User: Which surface of the target, a probable nicotinate-nucleotide adenylyltransferase from Cyanophyceae, does this nanobody cover?

Target: MQIALFGMSADPPHRGHGRVLRWLARHFDHVAVWAADNPYKQHQCPLRDRQAMLKLMIQDLPVPPGRIALYEELSHRHSLVSAQQARERWPQAELTLIVGADLVEQLPHWYKAAELFQLANILVMPRPGYRPSDQALAAIRQQGGQVAIAETLKTFEVSSSYYRQTEDAQALPTAVRAYINQRNLYPCTASSKEKQAIS

Starting nanobody: DVQLVESGGGVVQPGGSLRLSCVASGYTFSISGMGWYRQAPGKEREKVAHILRIGILFYADSAKGRFTISRDESKNTVYLQMNSLRPEDTAAYYCRAFDSLGDGSYWGQGTLVTVSS

The predicted pose of the binder on its target:
């Protein structure tokens, strides 16, 4: 199988994420998704709420059943650990790690990046305002990484930051918006922080 | 079942070119991606190039800019055009195809490439 590995902050998930996931579903046999637990990002909402919102968005996507699935066990601080877990689950699959263009400059400096590159190809998703340098792409390759850019994917102006600033309901899938309203998220409450700490 | 047969290997001088072919037969509509691997004597098998179903291409650093992977779906064939060959490119070259319905894959028997003066 050709499997896309896609860790997202999903804070909140938005229609731009949905379009990327639909594009991946056409290019891969399976899309394994998780809510990222990135130590270098300040997540506004707890992992549990971000996972729930991501699951709701996936359920509403117009893709074949089971083409895209959420894997809570892939939510690790390091992408290497996520890729190792994926290799254990799919011993013979070709794995491709999906990264936004905003992360390409950091990628050679990630935890044991050379080992990550032995486990998965790197597919860069274009983002407005971010153009990976030739030097950063070369650095990935020099560490044994195989990297390509998804040049056929059209970019969108919607981001999680855009939603948090504007509260534009059209930025979010209907089910994600309903979850946010029910849970009274953005801002996230002290009870949400307490639930995250207990897990 | 899928069978893969590589061809186009041989002996070539440094700076020369070769074109490898891998023909898939059998239940080929289950194939979701194909790639080229190589193994030099006493070394581990390494990925050289890979093509996804819709034509996204991946290359190893050693191949980037010198090798080109391509696919002819009408002939169930994947190619590796190898230019500017170097002695360190000497290896057995293997085709691999991935099954879309399972986590399994198929391998060819390999074709030998020797780059020597």
């Amino acid at each position: 199988m050709q499997i896309a590995l896609f860790g997202m902050s999903a804070d909140p998930p938005h229609r731009g994420h949905g379009r990327v996931l639909r594009w991946l579903a056409r290019h891969f046999d399976h899309v394994a998704v998780w809510a990222a637990d990135n130590p270098y990002k300040q997540h506004q909402c707890p992992l549990r709420d971000r996972q729930a919102m991501l699951k709701l968005m996936i359920q509403d996507l117009p893709v074949p059943p089971g083409r895209i699935a959420l894997y809570e066990e892939l939510s690790h601080r390091h992408s290497l650990v996520s890729a190792q877990q994926a290799r254990e689950r799919w011993p013979q699959a070709e794995l491709t790690l999906i990264v936004g263009a905003d992360l390409v400059e950091q990628l050679p400096h990630w935890y044991k990046a050379a080992e990550l590159f032995q486990l998965a190809n790197i597919l860069v998703m274009p983002r407005p305002g971010y153009r990976p340098s030739d030097q950063a792409l070369a650095a990935i390759r020099q560490q044994g990484g195989q990297v390509a850019i998804a040049e056929t994917l059209k970019t969108f102006e919607v981001s999680s930051s855009y939603y948090r600033q504007t509260e534009d309901a059209q930025a979010l899938p209907t089910a994600v918006r309903a979850y946010i309203n029910q849970r009274n998220l953005y801002p996230c409450t002290a009870s949400s922080k307490e639930k995250q700490a207990i897990s | 079942d899928v069978q893969l047969v590589e061809s186009g290997g041989g002996v070539v001088q440094p700076g020369g070119s070769l074109r490898l072919s891998c023909v898939a037969s059998g239940y080929t509509f289950s194939i979701s991606g194909m790639g080229w691997y190589r193994q030099a004597p006493g070394k581990e098998r390494e990925k050289v190039a890979h093509i996804l179903r819709i034509g996204i291409l991946f290359y190893a650093d050693s191949a980037k800019g010198r090798f080109t992977i391509s696919r002819d779906e009408s002939k169930n064939t994947v190619y590796l055009q190898m230019n500017s060959l170097r002695p360190e490119d000497t290896a057995a070259y293997y085709c691999r195809a991935f099954d879309s319905l399972g986590d399994g894959s198929y391998w060819g028997q390999g074709t030998l490439v020797t780059v020597s003066s």

Model: It covers strand residues including Q2, E94, N121, L123 and Q146 to A148, a helix bearing W23 and H27, and loops around M1, D29 and P91. Numbering runs sequentially along each chain, without an antibody scheme. All structures and outcomes here are computed predictions, untested by experiment.

User: Binder L52, in CDR2, rests against target Q2 and F28. Is L52→I worse at binding than the starting design?

Model: No, it is predicted to be far better and becomes the reference, the design that substitutions build on. I52 keeps both partners, while target H27 gains contact with binder R53 and largely loses I54. Isoleucine branches nearer the backbone, which may settle the loop more favorably.

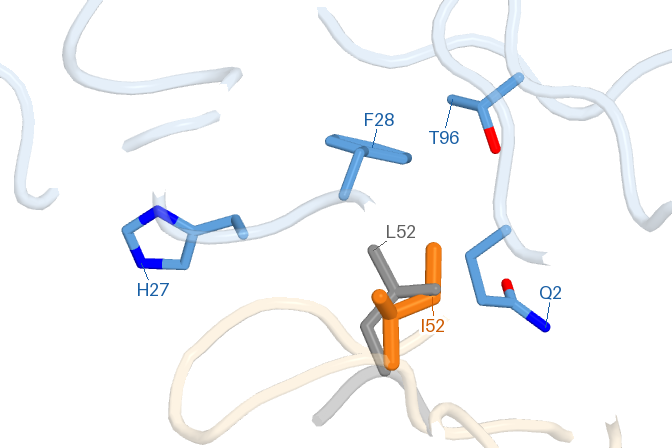
L52→I, with the old side chain gray, the new one orange, and target Q2, H27, F28 and T96 blue. Each close-up shows one of several predicted models, with close polar atoms joined by dashes; the discussion ignores those that don't recur across predictions.

User: Binder I54 now only grazes target H27. Describe how I54→K binds compared with the reference.

Model: It is predicted to bind more tightly and is carried forward. K54 lies against target R26 and H27. Lysine's long chain probably reaches along the helix while keeping its charge in solvent.

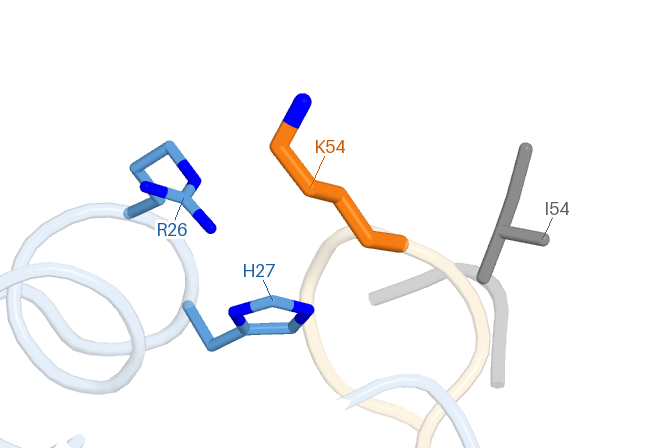
I54→K beside target R26 and H27.

User: Binder G33, in CDR1, just brushes target Q2. Does G33→K outperform the reference?

Model: No, its predicted binding is far weaker. No reliable binding arrangement emerges, so I can only infer that a long side chain lacks room here.

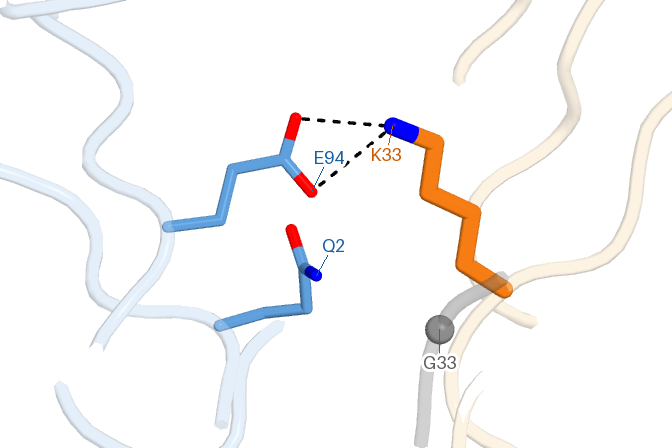
G33→K near target Q2 and E94.

User: Binder F58 lies across target T96, N121, L123 and Q146 to A148, while binder R96 skims target Q92. Is F58→H + R96→N worse than the reference?

Model: Yes, it is modelled as far worse, with no dependable placement. Polar histidine may suit this partly hydrophobic patch poorly, but either substitution could be responsible.

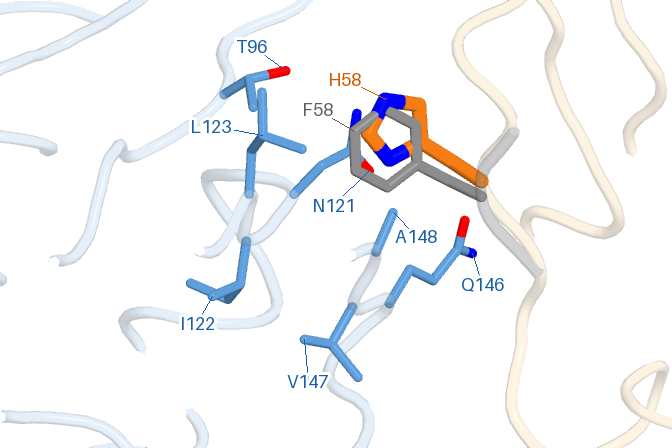
F58→H overlaid on the earlier design's pose, with target T96, N121, L123 and Q146 to A148.

User: Binder S100 lightly touches target M1 and D29. Describe how F58→H + S100→P, which also changes that phenylalanine on the strands, compares.

Model: It is expected to bind far more weakly, and its position is uncertain. The recurring histidine is suspect, although proline could separately distort CDR3.

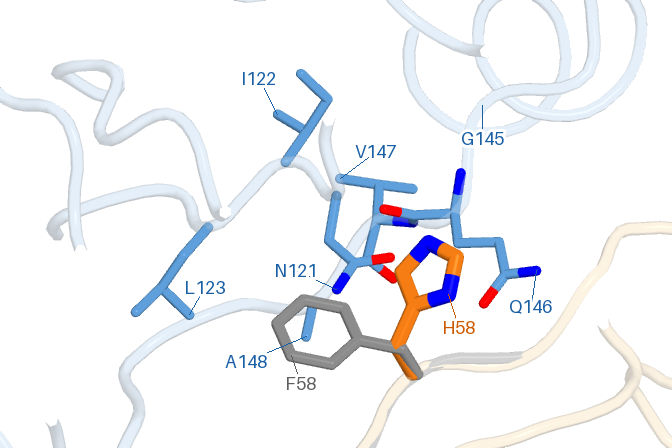
F58→H superimposed on the earlier design's pose, near target N121, L123 and G145 to A148.

User: Does F58→D, replacing only the ring over target L123 and its neighbors, outperform the reference?

Model: No, it falls far short in the prediction, with no trustworthy contacts to inspect. This isolates position 58: aspartate probably gives up broad packing and puts a charge against nonpolar surface.

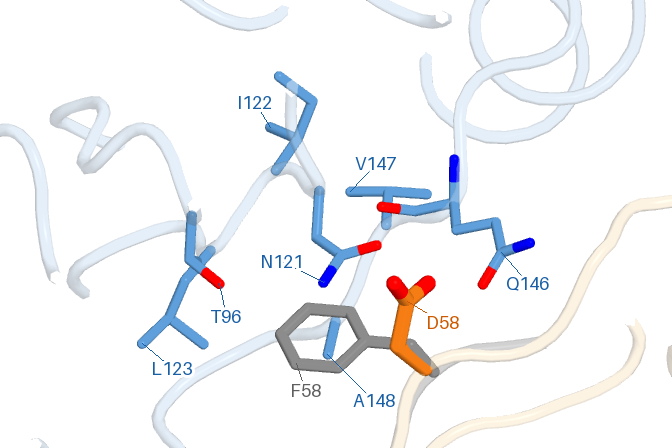
F58→D on the earlier design's pose, with target T96, N121, L123 and Q146 to A148.

User: Binder L57 scarcely reaches target A148, and binder G102 grazes target M1. Is L57→A + G102→S worse than the reference?

Model: No, it is predicted to be better and becomes the new reference. A57 stays peripheral, while S102 makes a backbone-to-backbone hydrogen bond with M1. Binder D103 gains packing against target P91 and Q92 and a hydrogen bond to Q92's backbone, though binder I56 loses target L123. Serine may steady CDR3, being less flexible than glycine, but neither substitution is tested alone.

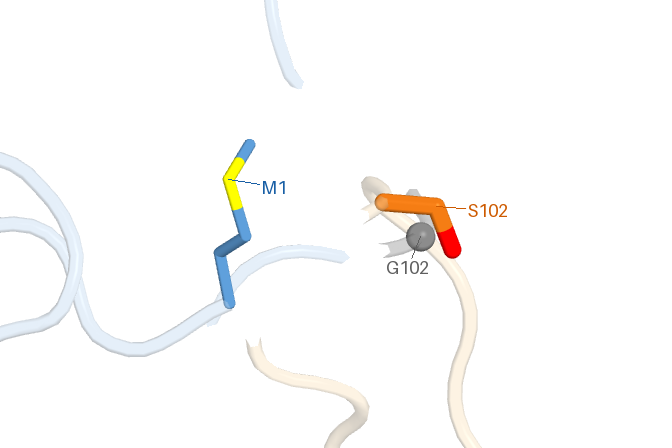
G102→S beside target M1.

User: In CDR3, F98 sits against target A93 and E94, and S100 brushes target M1 and D29. How does F98→V + S100→L bind compared with the reference?

Model: Far more weakly, by prediction. V98 contacts M1 instead, and L100 meets D29. Binder R96 gains a salt bridge to target E94, but binder R53 approaches the similarly charged target R67. Lost aromatic packing and repulsion may outweigh the gains, though the substitutions' effects cannot be separated.

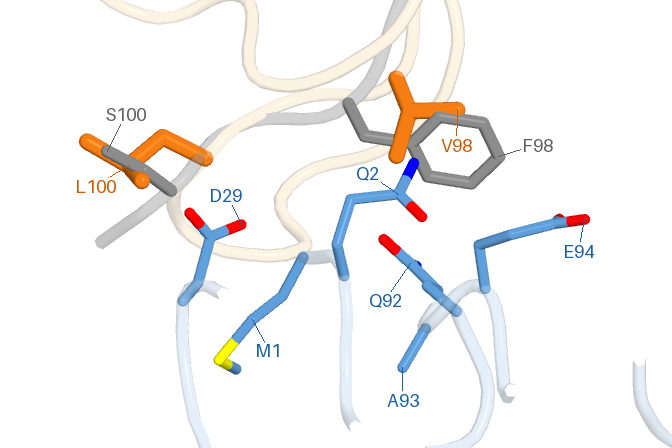
F98→V + S100→L among target M1, Q2, D29 and Q92 to E94.

User: Binder I52 nestles against target Q2 and F28. Does I52→E outperform the reference?

Model: No, its computed binding is far poorer, without a credible docked arrangement. Burying a carboxylate beside F28's ring would probably cost too much hydration.

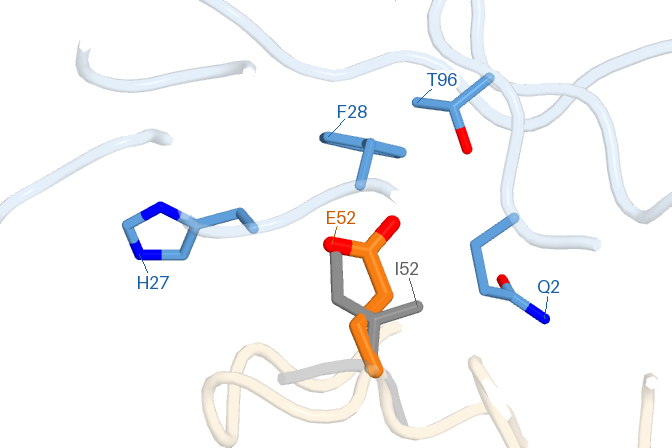
I52→E overlaid on the earlier design's pose, with target Q2, H27, F28 and T96.

User: Binder I56 contacts target W23 and H27. Is I56→V worse than the reference?

Model: No, their predicted binding is comparable, and the reference keeps isoleucine. V56 retains W23 but loses H27, suggesting that a smaller hydrophobic group against the tryptophan suffices.

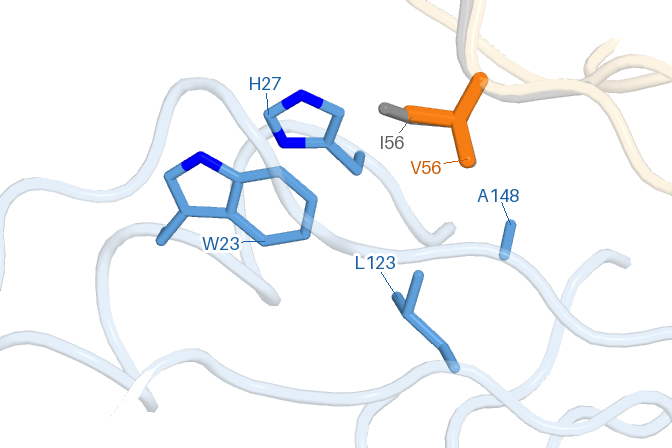
I56→V with target W23, H27, L123 and A148.

User: Binder R53 leans on target H27 and forms a salt bridge with D29. Describe how R53→I compares.

Model: It is predicted to bind far more weakly than the reference and cannot be placed reliably. Isoleucine lacks both the reach and the charge to pair with D29, which likely explains the loss.

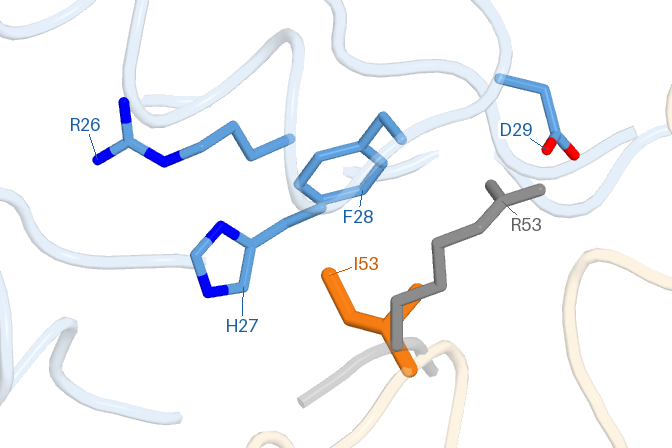
R53→I on the earlier design's pose, beside target R26, H27, F28 and D29.

User: Binder F58 still spans the target strands around L123 and V147. Does F58→T outperform the reference?

Model: No, it is modelled as much worse, with its placement unresolved. Threonine is uncharged, so losing the large ring appears harmful even without aspartate's charge.

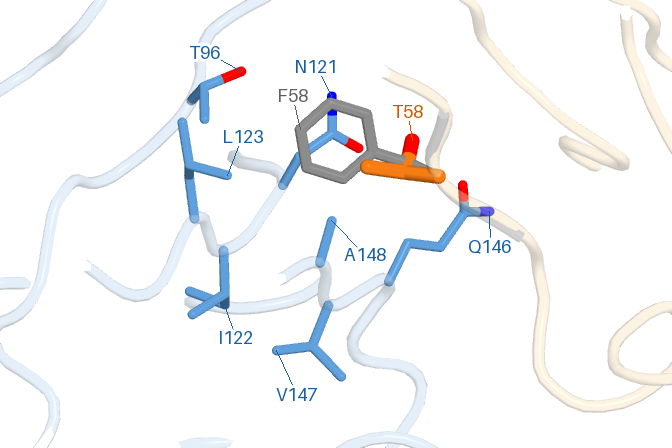
F58→T superimposed on the earlier design's pose, with target T96, N121, L123 and Q146 to A148.

User: Binder I56 rests on target W23 and H27, while binder Y59 skims target G145 and Q146. Is I56→R + Y59→H worse than the reference?

Model: Yes, far worse in the prediction, which yields no convincing complex. Arginine may be too long and polar for a site that accepts isoleucine or valine, but Y59→H could also contribute.

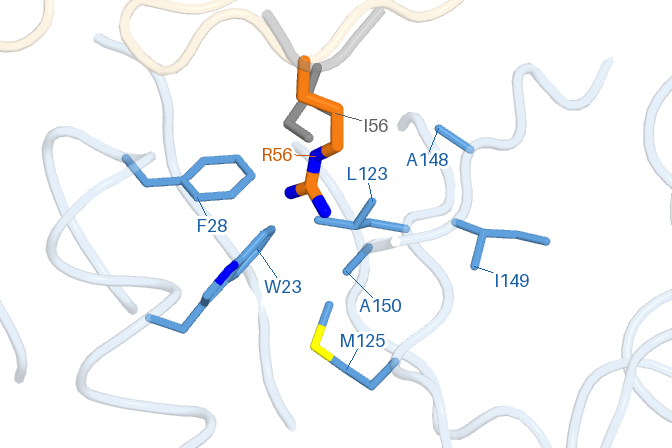
I56→R on the earlier design's pose, near target W23, F28, L123, M125 and A148.

User: Describe how F58→Y + Y59→L compares, changing both the ring across the target strands and its neighbor at their edge.

Model: It is expected to bind far more weakly, and its contacts are uncertain. Tyrosine's added hydroxyl might not fit, or binder Y59 might support the local fold. This pair cannot distinguish those explanations.

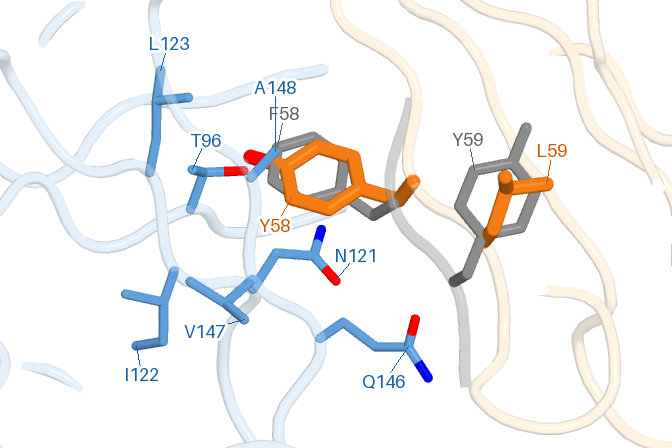
F58→Y + Y59→L with target T96, N121, L123 and Q146 to A148.

User: Does I52→S, replacing the isoleucine against target Q2 and F28, outperform the reference?

Model: No, it is predicted to underperform by a wide margin. S52 loses F28 and only grazes Q2. Binder R53 also loses target H27, although binder I56 regains target L123. Together with the leucine and glutamate results, this suggests that position 52 needs hydrophobic bulk of a particular shape.

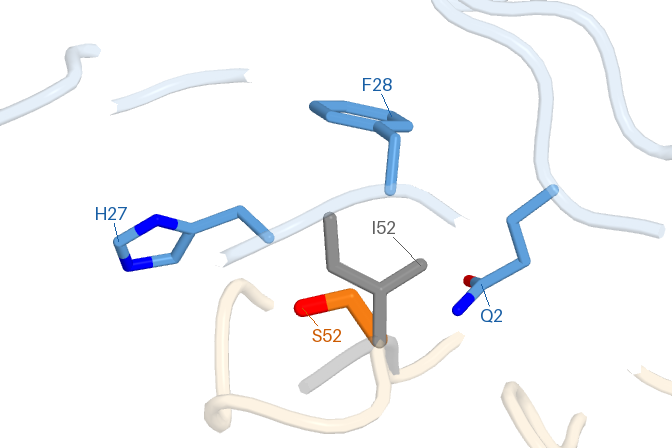
I52→S beside target Q2, H27 and F28.

User: Which design comes out best overall?

Model: The variant carrying L52→I + I54→K + L57→A + G102→S. It is predicted to bind far better than the starting design, with a confidently modelled interface.

Final nanobody: DVQLVESGGGVVQPGGSLRLSCVASGYTFSISGMGWYRQAPGKEREKVAHIIRKGIAFYADSAKGRFTISRDESKNTVYLQMNSLRPEDTAAYYCRAFDSLSDGSYWGQGTLVTVSS

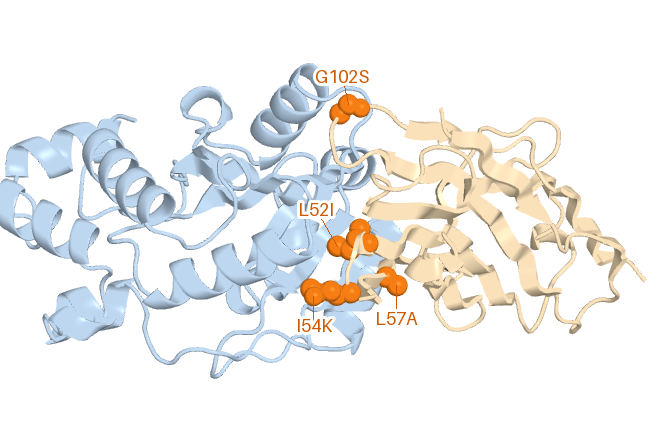
The whole final complex, with the target pale blue, the binder pale orange, and side chains that differ from the start as orange spheres.

User: What does this target want from a binder?

Model: The predictions favor a closely fitting CDR2: isoleucine at 52 against target Q2 and F28, arginine at 53 paired with target D29, and phenylalanine at 58 across the strands around target L123. Lysine at 54 helps along the helix, and either isoleucine or valine at 56 serves against target W23.

In CDR3, they favor an aromatic residue at 98 against target A93 and E94, plus hydrogen bonds to the target backbone at M1 and Q92, although that evidence comes from paired substitutions. Binder S32, K47 and H50 supply polar contacts to target D29, E94 and Q2 respectively, but no variant tests them.

The predictions argue against lysine in place of the binder's G33, charged or small polar residues at 52 or 58, and giving up the salt bridge at 53.